Changes to a nanobody directed at an acyltransferase family protein

The binder, a 118-residue nanobody, covers a patch of short strands and adjoining loops on an acyltransferase family protein from Pseudomonadota. All structures and outcomes described here are model predictions, and none has been tested by experiment.

Target sequence: MIRKNPSGDLPLIAESAYVDKTAIICGKVVIGEFSSIAHRSIVHGPCTVGNRVFIGFNSVLFNCVVGDGCVVRHNSVVDGRDLPEAFYVPSTTRIGPNTDLSQYPPVSVSASEFSEDVARTNVDLVRGYKALQNEF

Starting binder sequence: QVQLVESGGGLVRPGGSLRLSCAASGSISDFLYMGWYRQAPGKQRELVARITAVDMTRYADSVKGRFTISRDNAKNAVYLQMNSLKPEDTAVYYCNAKAFSGTSEQYWGQGTQVTVSS

Computed backbone of the complex, before any changes:
Amino acid sequence: MIRKNPSGDLPLIAESAYVDKTAIICGKVVIGEFSSIAHRSIVHGPCTVGNRVFIGFNSVLFNCVVGDGCVVRHNSVVDGRDLPEAFYVPSTTRIGPNTDLSQYPPVSVSASEFSEDVARTNVDLVRGYKALQNEF
Amino acid sequence: QVQLVESGGGLVRPGGSLRLSCAASGSISDFLYMGWYRQAPGKQRELVARITAVDMTRYADSVKGRFTISRDNAKNAVYLQMNSLKPEDTAVYYCNAKAFSGTSEQYWGQGTQVTVSS
């Protein structure tokens, strides 16, 4: 569900992005190309989600800039803290305003490959889910 | 192809001000973000300021409180107001933009020199 905030701001979402119908995108939000906002996720503005980003199931973004190629795994919260490009957030993780990001290892080759794999998969997911939407 | 053209650089005394402009040949609403990087001789290019399509702004710690980034969709331009300039702000300043495109294309201007000296 894509909706305005009380001030009337509406999300800007790239056509190639996947936003599941059970996700909530509200207010001052921009979502870049080939990004995926998965089932039951919430992105409440102000948020800038870069290109080729994966936001996993039941995850929440608020007041953050998420760099290109980031992966936010399931049941995680990113609140008031920017993520650098290609950053990997494990499942069930809380990233808040004062979280020390250095406690997470520098991006490895494996983490970069995962981000690229998610980006490649987004085209197929967008195509598949858009076809299902047309059936309903 | 999008072109970015910077202007407004120059020589200024410490404590002075300059306003940089970056004009884009395409609509700036087509970019995920636009910003300013700088590169001093012998140093790597570093982010100075960035503004997103929804007007979220970010600044390097070294310029926070002194520099202000803004954009004007009607003039298709992004600005950097630089106040309280210091000699360490001397660098070539580059306009940068990241598009919505499927290839995540980045665009760079040719740069404008800012020199802060007595």

Numbering runs sequentially along each chain and follows no antibody scheme. Each mutant is made from the current lead, initially the starting design.

Mutant 1. Glycine stands in place of Leu32, a CDR1 residue that rests against target Val30, Gly32 and Gly50. The predicted interaction loses much of its strength relative to the current lead. No reliable bound arrangement emerges, possibly because glycine removes nonpolar packing and loosens the loop.

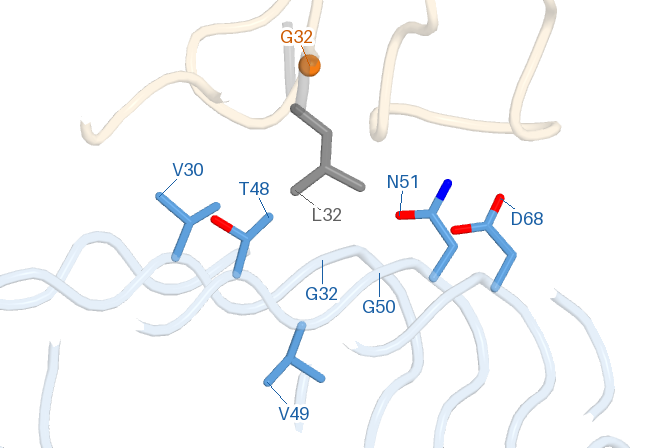
Glycine (orange) in place of Leu32 (gray), with target residues including Val30, Gly32 and Gly50 in blue. Throughout, dashed lines are the polar contacts of just the one model drawn; the text follows the consensus of the predictions, so the two can differ.

Mutant 2. CDR3 takes methionine in place of Phe100 and glycine in place of Ser104. The phenylalanine contacts target Ala14, Val30, Gly32 and Glu33, while the serine grazes target Asn51, Arg52 and Asp68. With both changes, the binder is predicted to bind far more tightly, and it becomes the current lead. Met100 lies against target Ala14 and Val30, Gly104 remains peripheral, and binder Ser101 gains a backbone hydrogen bond to target Asn51. The loop may settle better, but neither change can be credited alone.

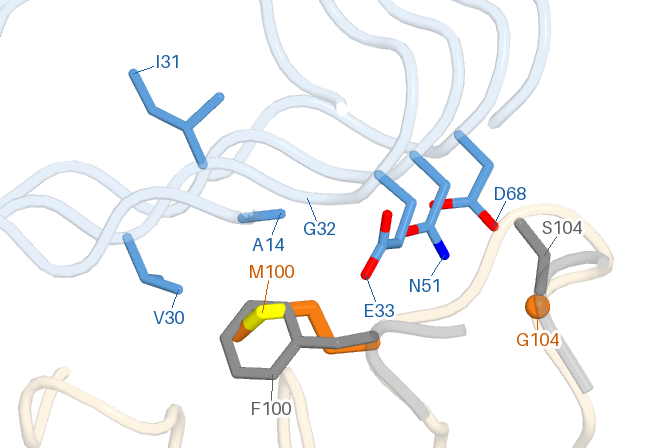
Methionine and glycine in place of Phe100 and Ser104, with target Ala14, Val30, Asn51 and Asp68.

Mutant 3. Leucine stands in place of Thr52, a CDR2 residue that touches and hydrogen-bonds to target Thr48. This mutant is expected to associate much less readily than the current lead. Its placement on the target is uncertain, plausibly because leucine lacks the hydroxyl and needs more room.

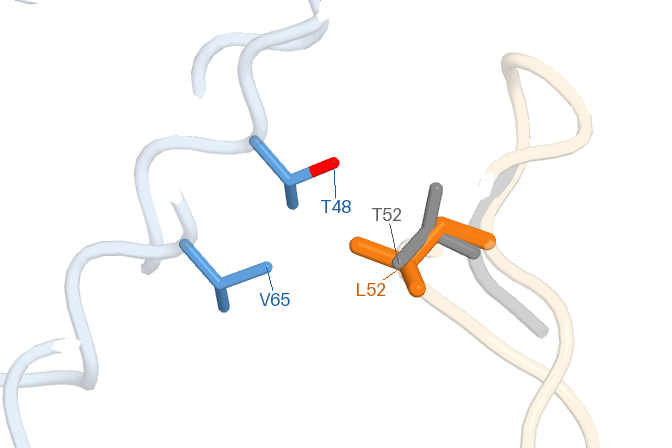
Leucine in place of Thr52, with target Thr48 and Val65.

Mutant 4. CDR2 takes proline in place of Ala53, which contacts target Val30, and isoleucine in place of Val54, which lies along target Lys28, Val29 and Val30. The pair appears to impair modelled binding severely. No dependable complex results. Backbone restriction by proline, added bulk from isoleucine, or both could be responsible.

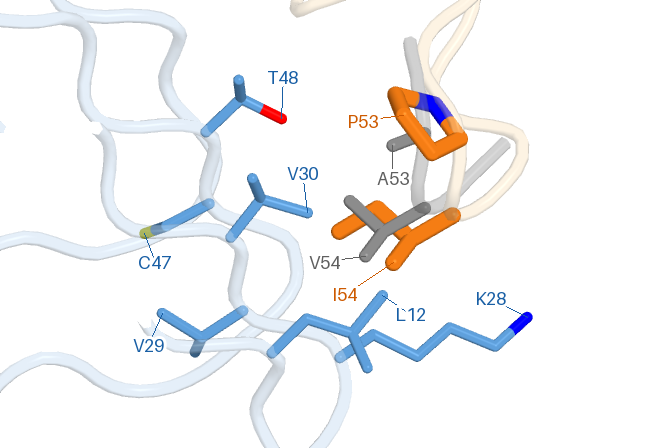
Proline and isoleucine in place of Ala53 and Val54, with target Lys28, Val29 and Val30.

Mutant 5. Leucine stands in place of Ser101, which makes a backbone hydrogen bond to target Asn51. With this change, predicted binding is greatly reduced. The leucine instead meets target Glu33, and backbone bonds from binder Ala99 and Gly102 to target Asn51 and Arg52 also disappear, suggesting that CDR3 is displaced.

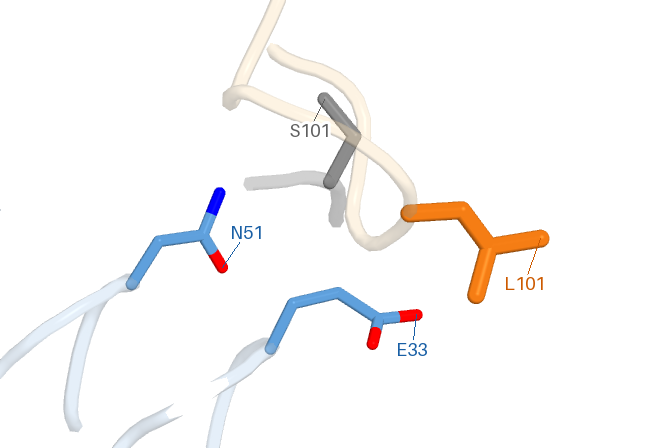
Leucine in place of Ser101, with target Glu33 and Asn51.

Mutant 6. Serine stands in place of Thr103, which only brushes target Arg52. The computed interaction keeps about the strength of the current lead, which is retained. Serine makes the same marginal contact, so the threonine methyl group probably contributes little.

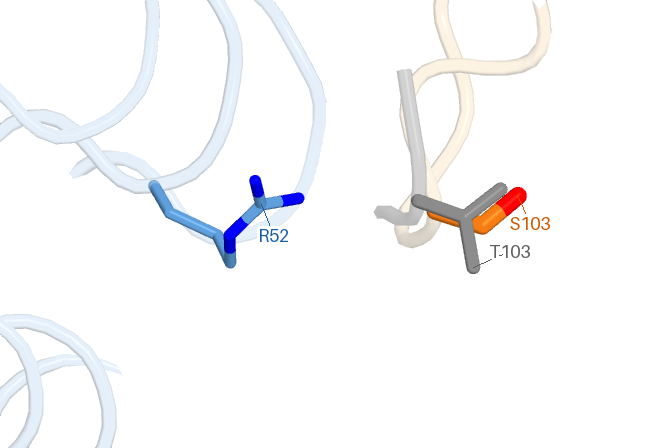
Serine in place of Thr103, with target Arg52.

Mutant 7. Isoleucine in place of Val54, which contacts target Lys28, Val29 and Val30, is now the sole change. The binder is predicted to bind less tightly. Isoleucine additionally reaches target Cys47, and binder Lys98 gains packing against target Asp68, but binder Ala53 loses contact with target Val30. The extra carbon may disturb a close fit. The larger loss in mutant 4 suggests that proline adds harm there.

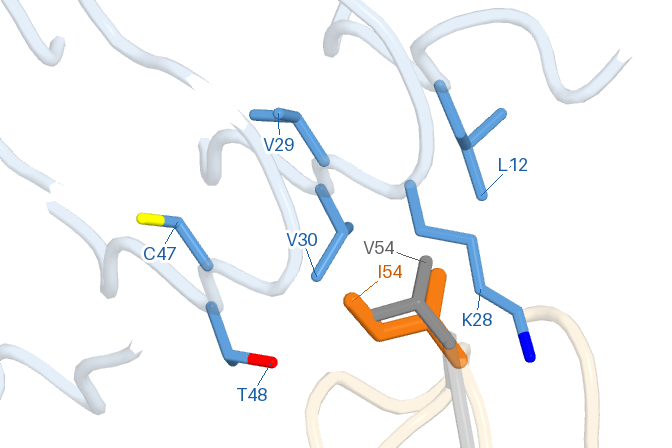
Isoleucine in place of Val54, with target Lys28, Val29, Val30 and Cys47.

Mutant 8. Glutamine stands in place of Met56, a CDR2 residue nestled against target Pro46, Cys47, Thr48, Cys64 and Val65. This mutant is predicted to associate more readily and becomes the current lead. Glutamine keeps much of the packing and hydrogen-bonds to the target backbone at Pro46, Thr48 and Cys64, and to the Thr48 side chain. Binder Arg50 also gains a salt bridge to target Asp82. The amide probably satisfies polar groups that methionine merely covers.

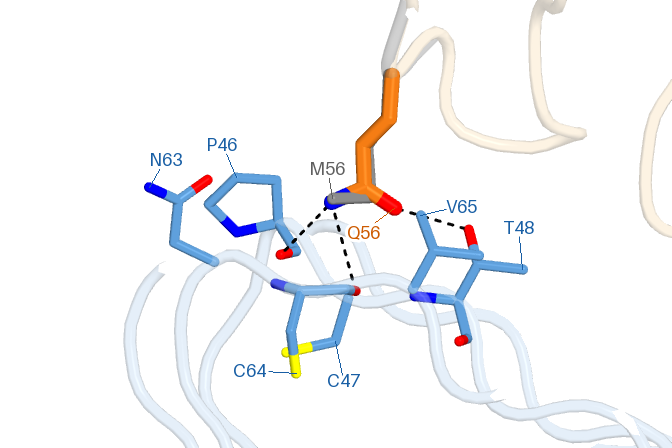
Glutamine in place of Met56, with target Pro46, Thr48 and Cys64.

Mutant 9. Valine stands in place of Thr103, which lightly touches target Arg52. The change appears to have little effect on computed binding and is not kept. Valine skims target Arg52 and Asp68, and binder Arg50 loses its salt bridge, suggesting that neither the hydroxyl nor that bridge matters much.

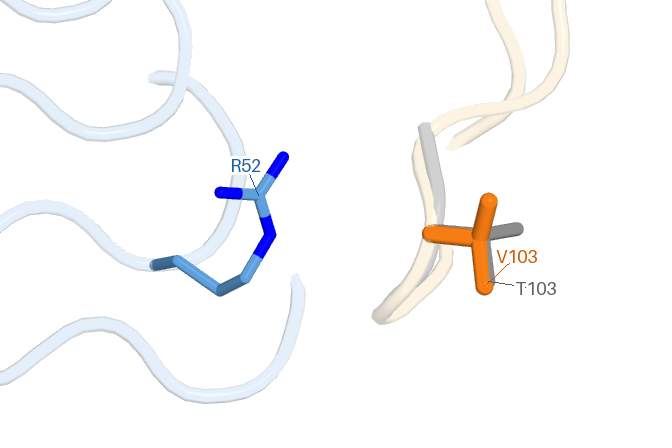
Valine in place of Thr103, with target Arg52.

Mutant 10. Tyrosine stands in place of Arg58, a CDR2 residue that lies against target Asp82 and forms a salt bridge with it. Predicted binding is roughly maintained, and the current lead stays. Tyrosine finds no lasting target contact, so this charge pair seems dispensable.

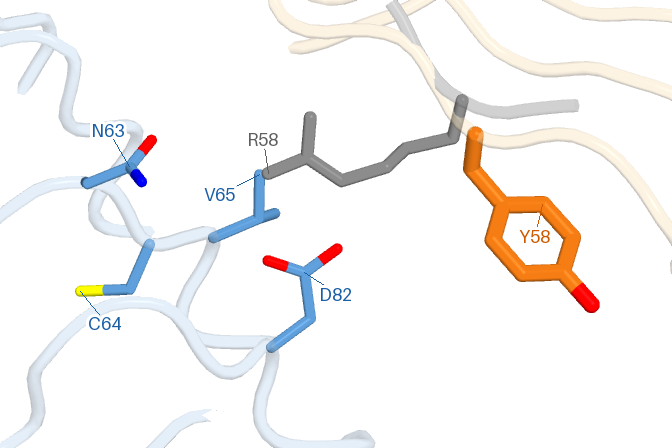
Tyrosine in place of Arg58, with target Val65 and Asp82.

Mutant 11. Asparagine stands in place of Lys98, a CDR3 residue that forms salt bridges with target Asp68 and Glu85. The modelled interaction is far weaker than that of the current lead. Asparagine scarcely reaches target Asn51, while binder Arg58 and Met100 lose contact with target Asp82 and Gly32, respectively. The acidic pair probably needs a long, positively charged partner.

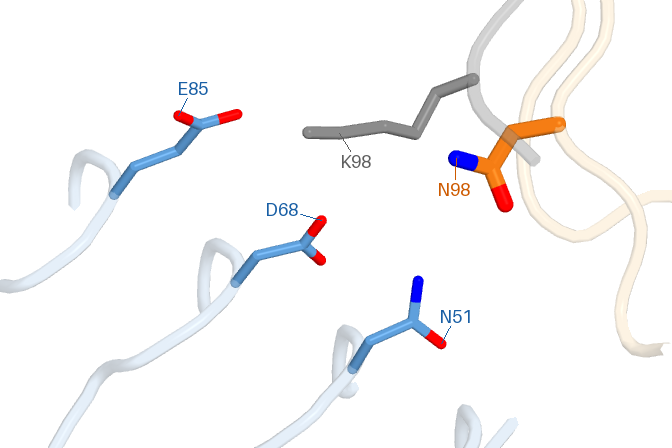
Asparagine in place of Lys98, with target Asn51, Asp68 and Glu85.

Mutant 12. Arginine stands in place of Gly102, which makes a backbone hydrogen bond to target Arg52. The binder is expected to bind more tightly and becomes the current lead. Arginine keeps that bond and leans on target Phe34. Binder Lys98 gains packing against target Asp68, while target Asp82 loses its bridge to binder Arg50 and its packing with binder Arg58. Covering the aromatic ring plausibly explains the gain.

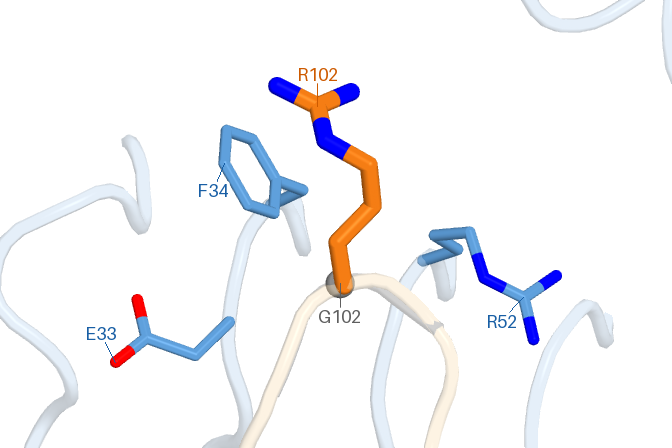
Arginine in place of Gly102, with target Glu33, Phe34 and Arg52.

Mutant 13. Alanine stands in place of Arg102, which contacts target Phe34 and Arg52. This mutant is predicted to associate about as readily as the current lead, which keeps its arginine. Both contacts persist, so the advantage over glycine probably requires neither length nor charge.

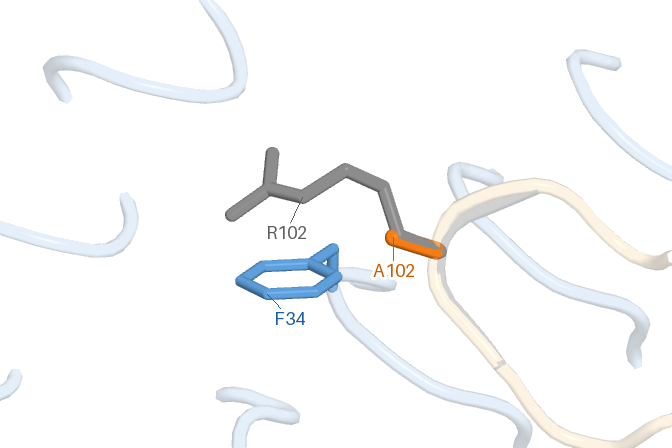
Alanine in place of Arg102, with target Phe34.

Mutant 14. Asparagine stands in place of Arg58, which pairs with target Asp82, and leucine in place of Gly104, which grazes target Asn51 and Asp68. Together they appear to impair predicted binding greatly. Asparagine hardly reaches target Asp82, and leucine presses against target Asn51 and Arg52. Binder Ala53 and Met100 lose contact with target Val30 and Gly32, respectively. The tolerance of tyrosine at binder position 58 points toward crowding by leucine, although neither change is isolated.

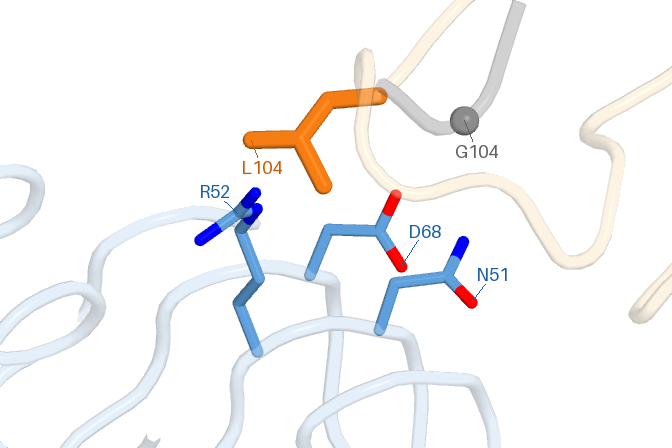
Leucine in place of Gly104, with target Asn51, Arg52 and Asp68.

Mutant 15. Valine stands in place of Ser101, the backbone hydrogen-bond partner of target Asn51. With this change, computed binding is sharply reduced. The backbone bond shifts to target Glu33, and binder Thr103 settles against target Arg52, while binder Arg102 loses both its contacts and Met100 leaves target Gly32. As with leucine, a larger nonpolar side chain seems to rearrange the loop.

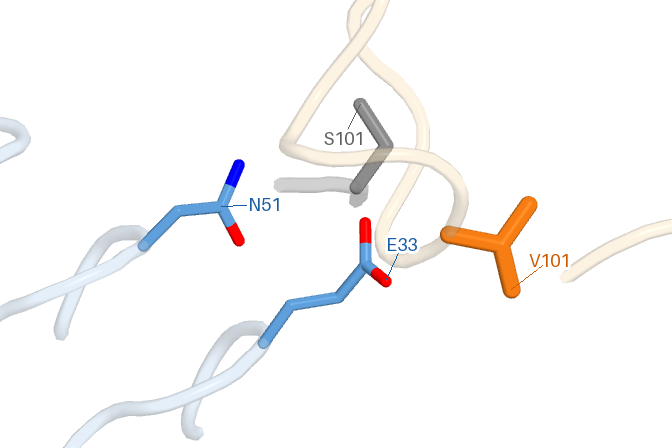
Valine in place of Ser101, with target Glu33 and Asn51.

The best design overall is mutant 12, which carries Gln56, Met100, Arg102 and Gly104 and is predicted to bind far better than the starting design.

Final binder sequence: QVQLVESGGGLVRPGGSLRLSCAASGSISDFLYMGWYRQAPGKQRELVARITAVDQTRYADSVKGRFTISRDNAKNAVYLQMNSLKPEDTAVYYCNAKAMSRTGEQYWGQGTQVTVSS

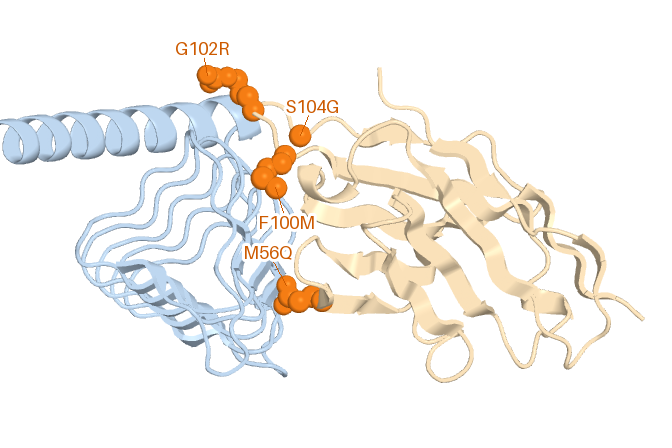
The final complex, with the target pale blue, the binder pale orange and side chains that differ from the start as orange spheres.

The predictions favor a binder that combines close packing with hydrogen bonds along these strands and loops. In CDR1 and CDR2, they favor nonpolar Leu32, the hydroxyl of Thr52 at target Thr48, compact Ala53 and Val54 over target Val30, and the amide of Gln56 against the target backbone. In CDR3, they favor positive Lys98 at target Asp68 and Glu85, small Ser101 at target Asn51, and a side chain at position 102, even a methyl group, against target Phe34. Binder Met100 and Gly104 are supported as a pair, while positions 58 and 103 tolerate the single changes tried. The predictions argue against removing the Leu32 side chain or the Lys98 charge, and against added nonpolar bulk at binder positions 52, 54 and 101. Proline at 53 and leucine at 104 are also suspect, although each is tested only alongside another change.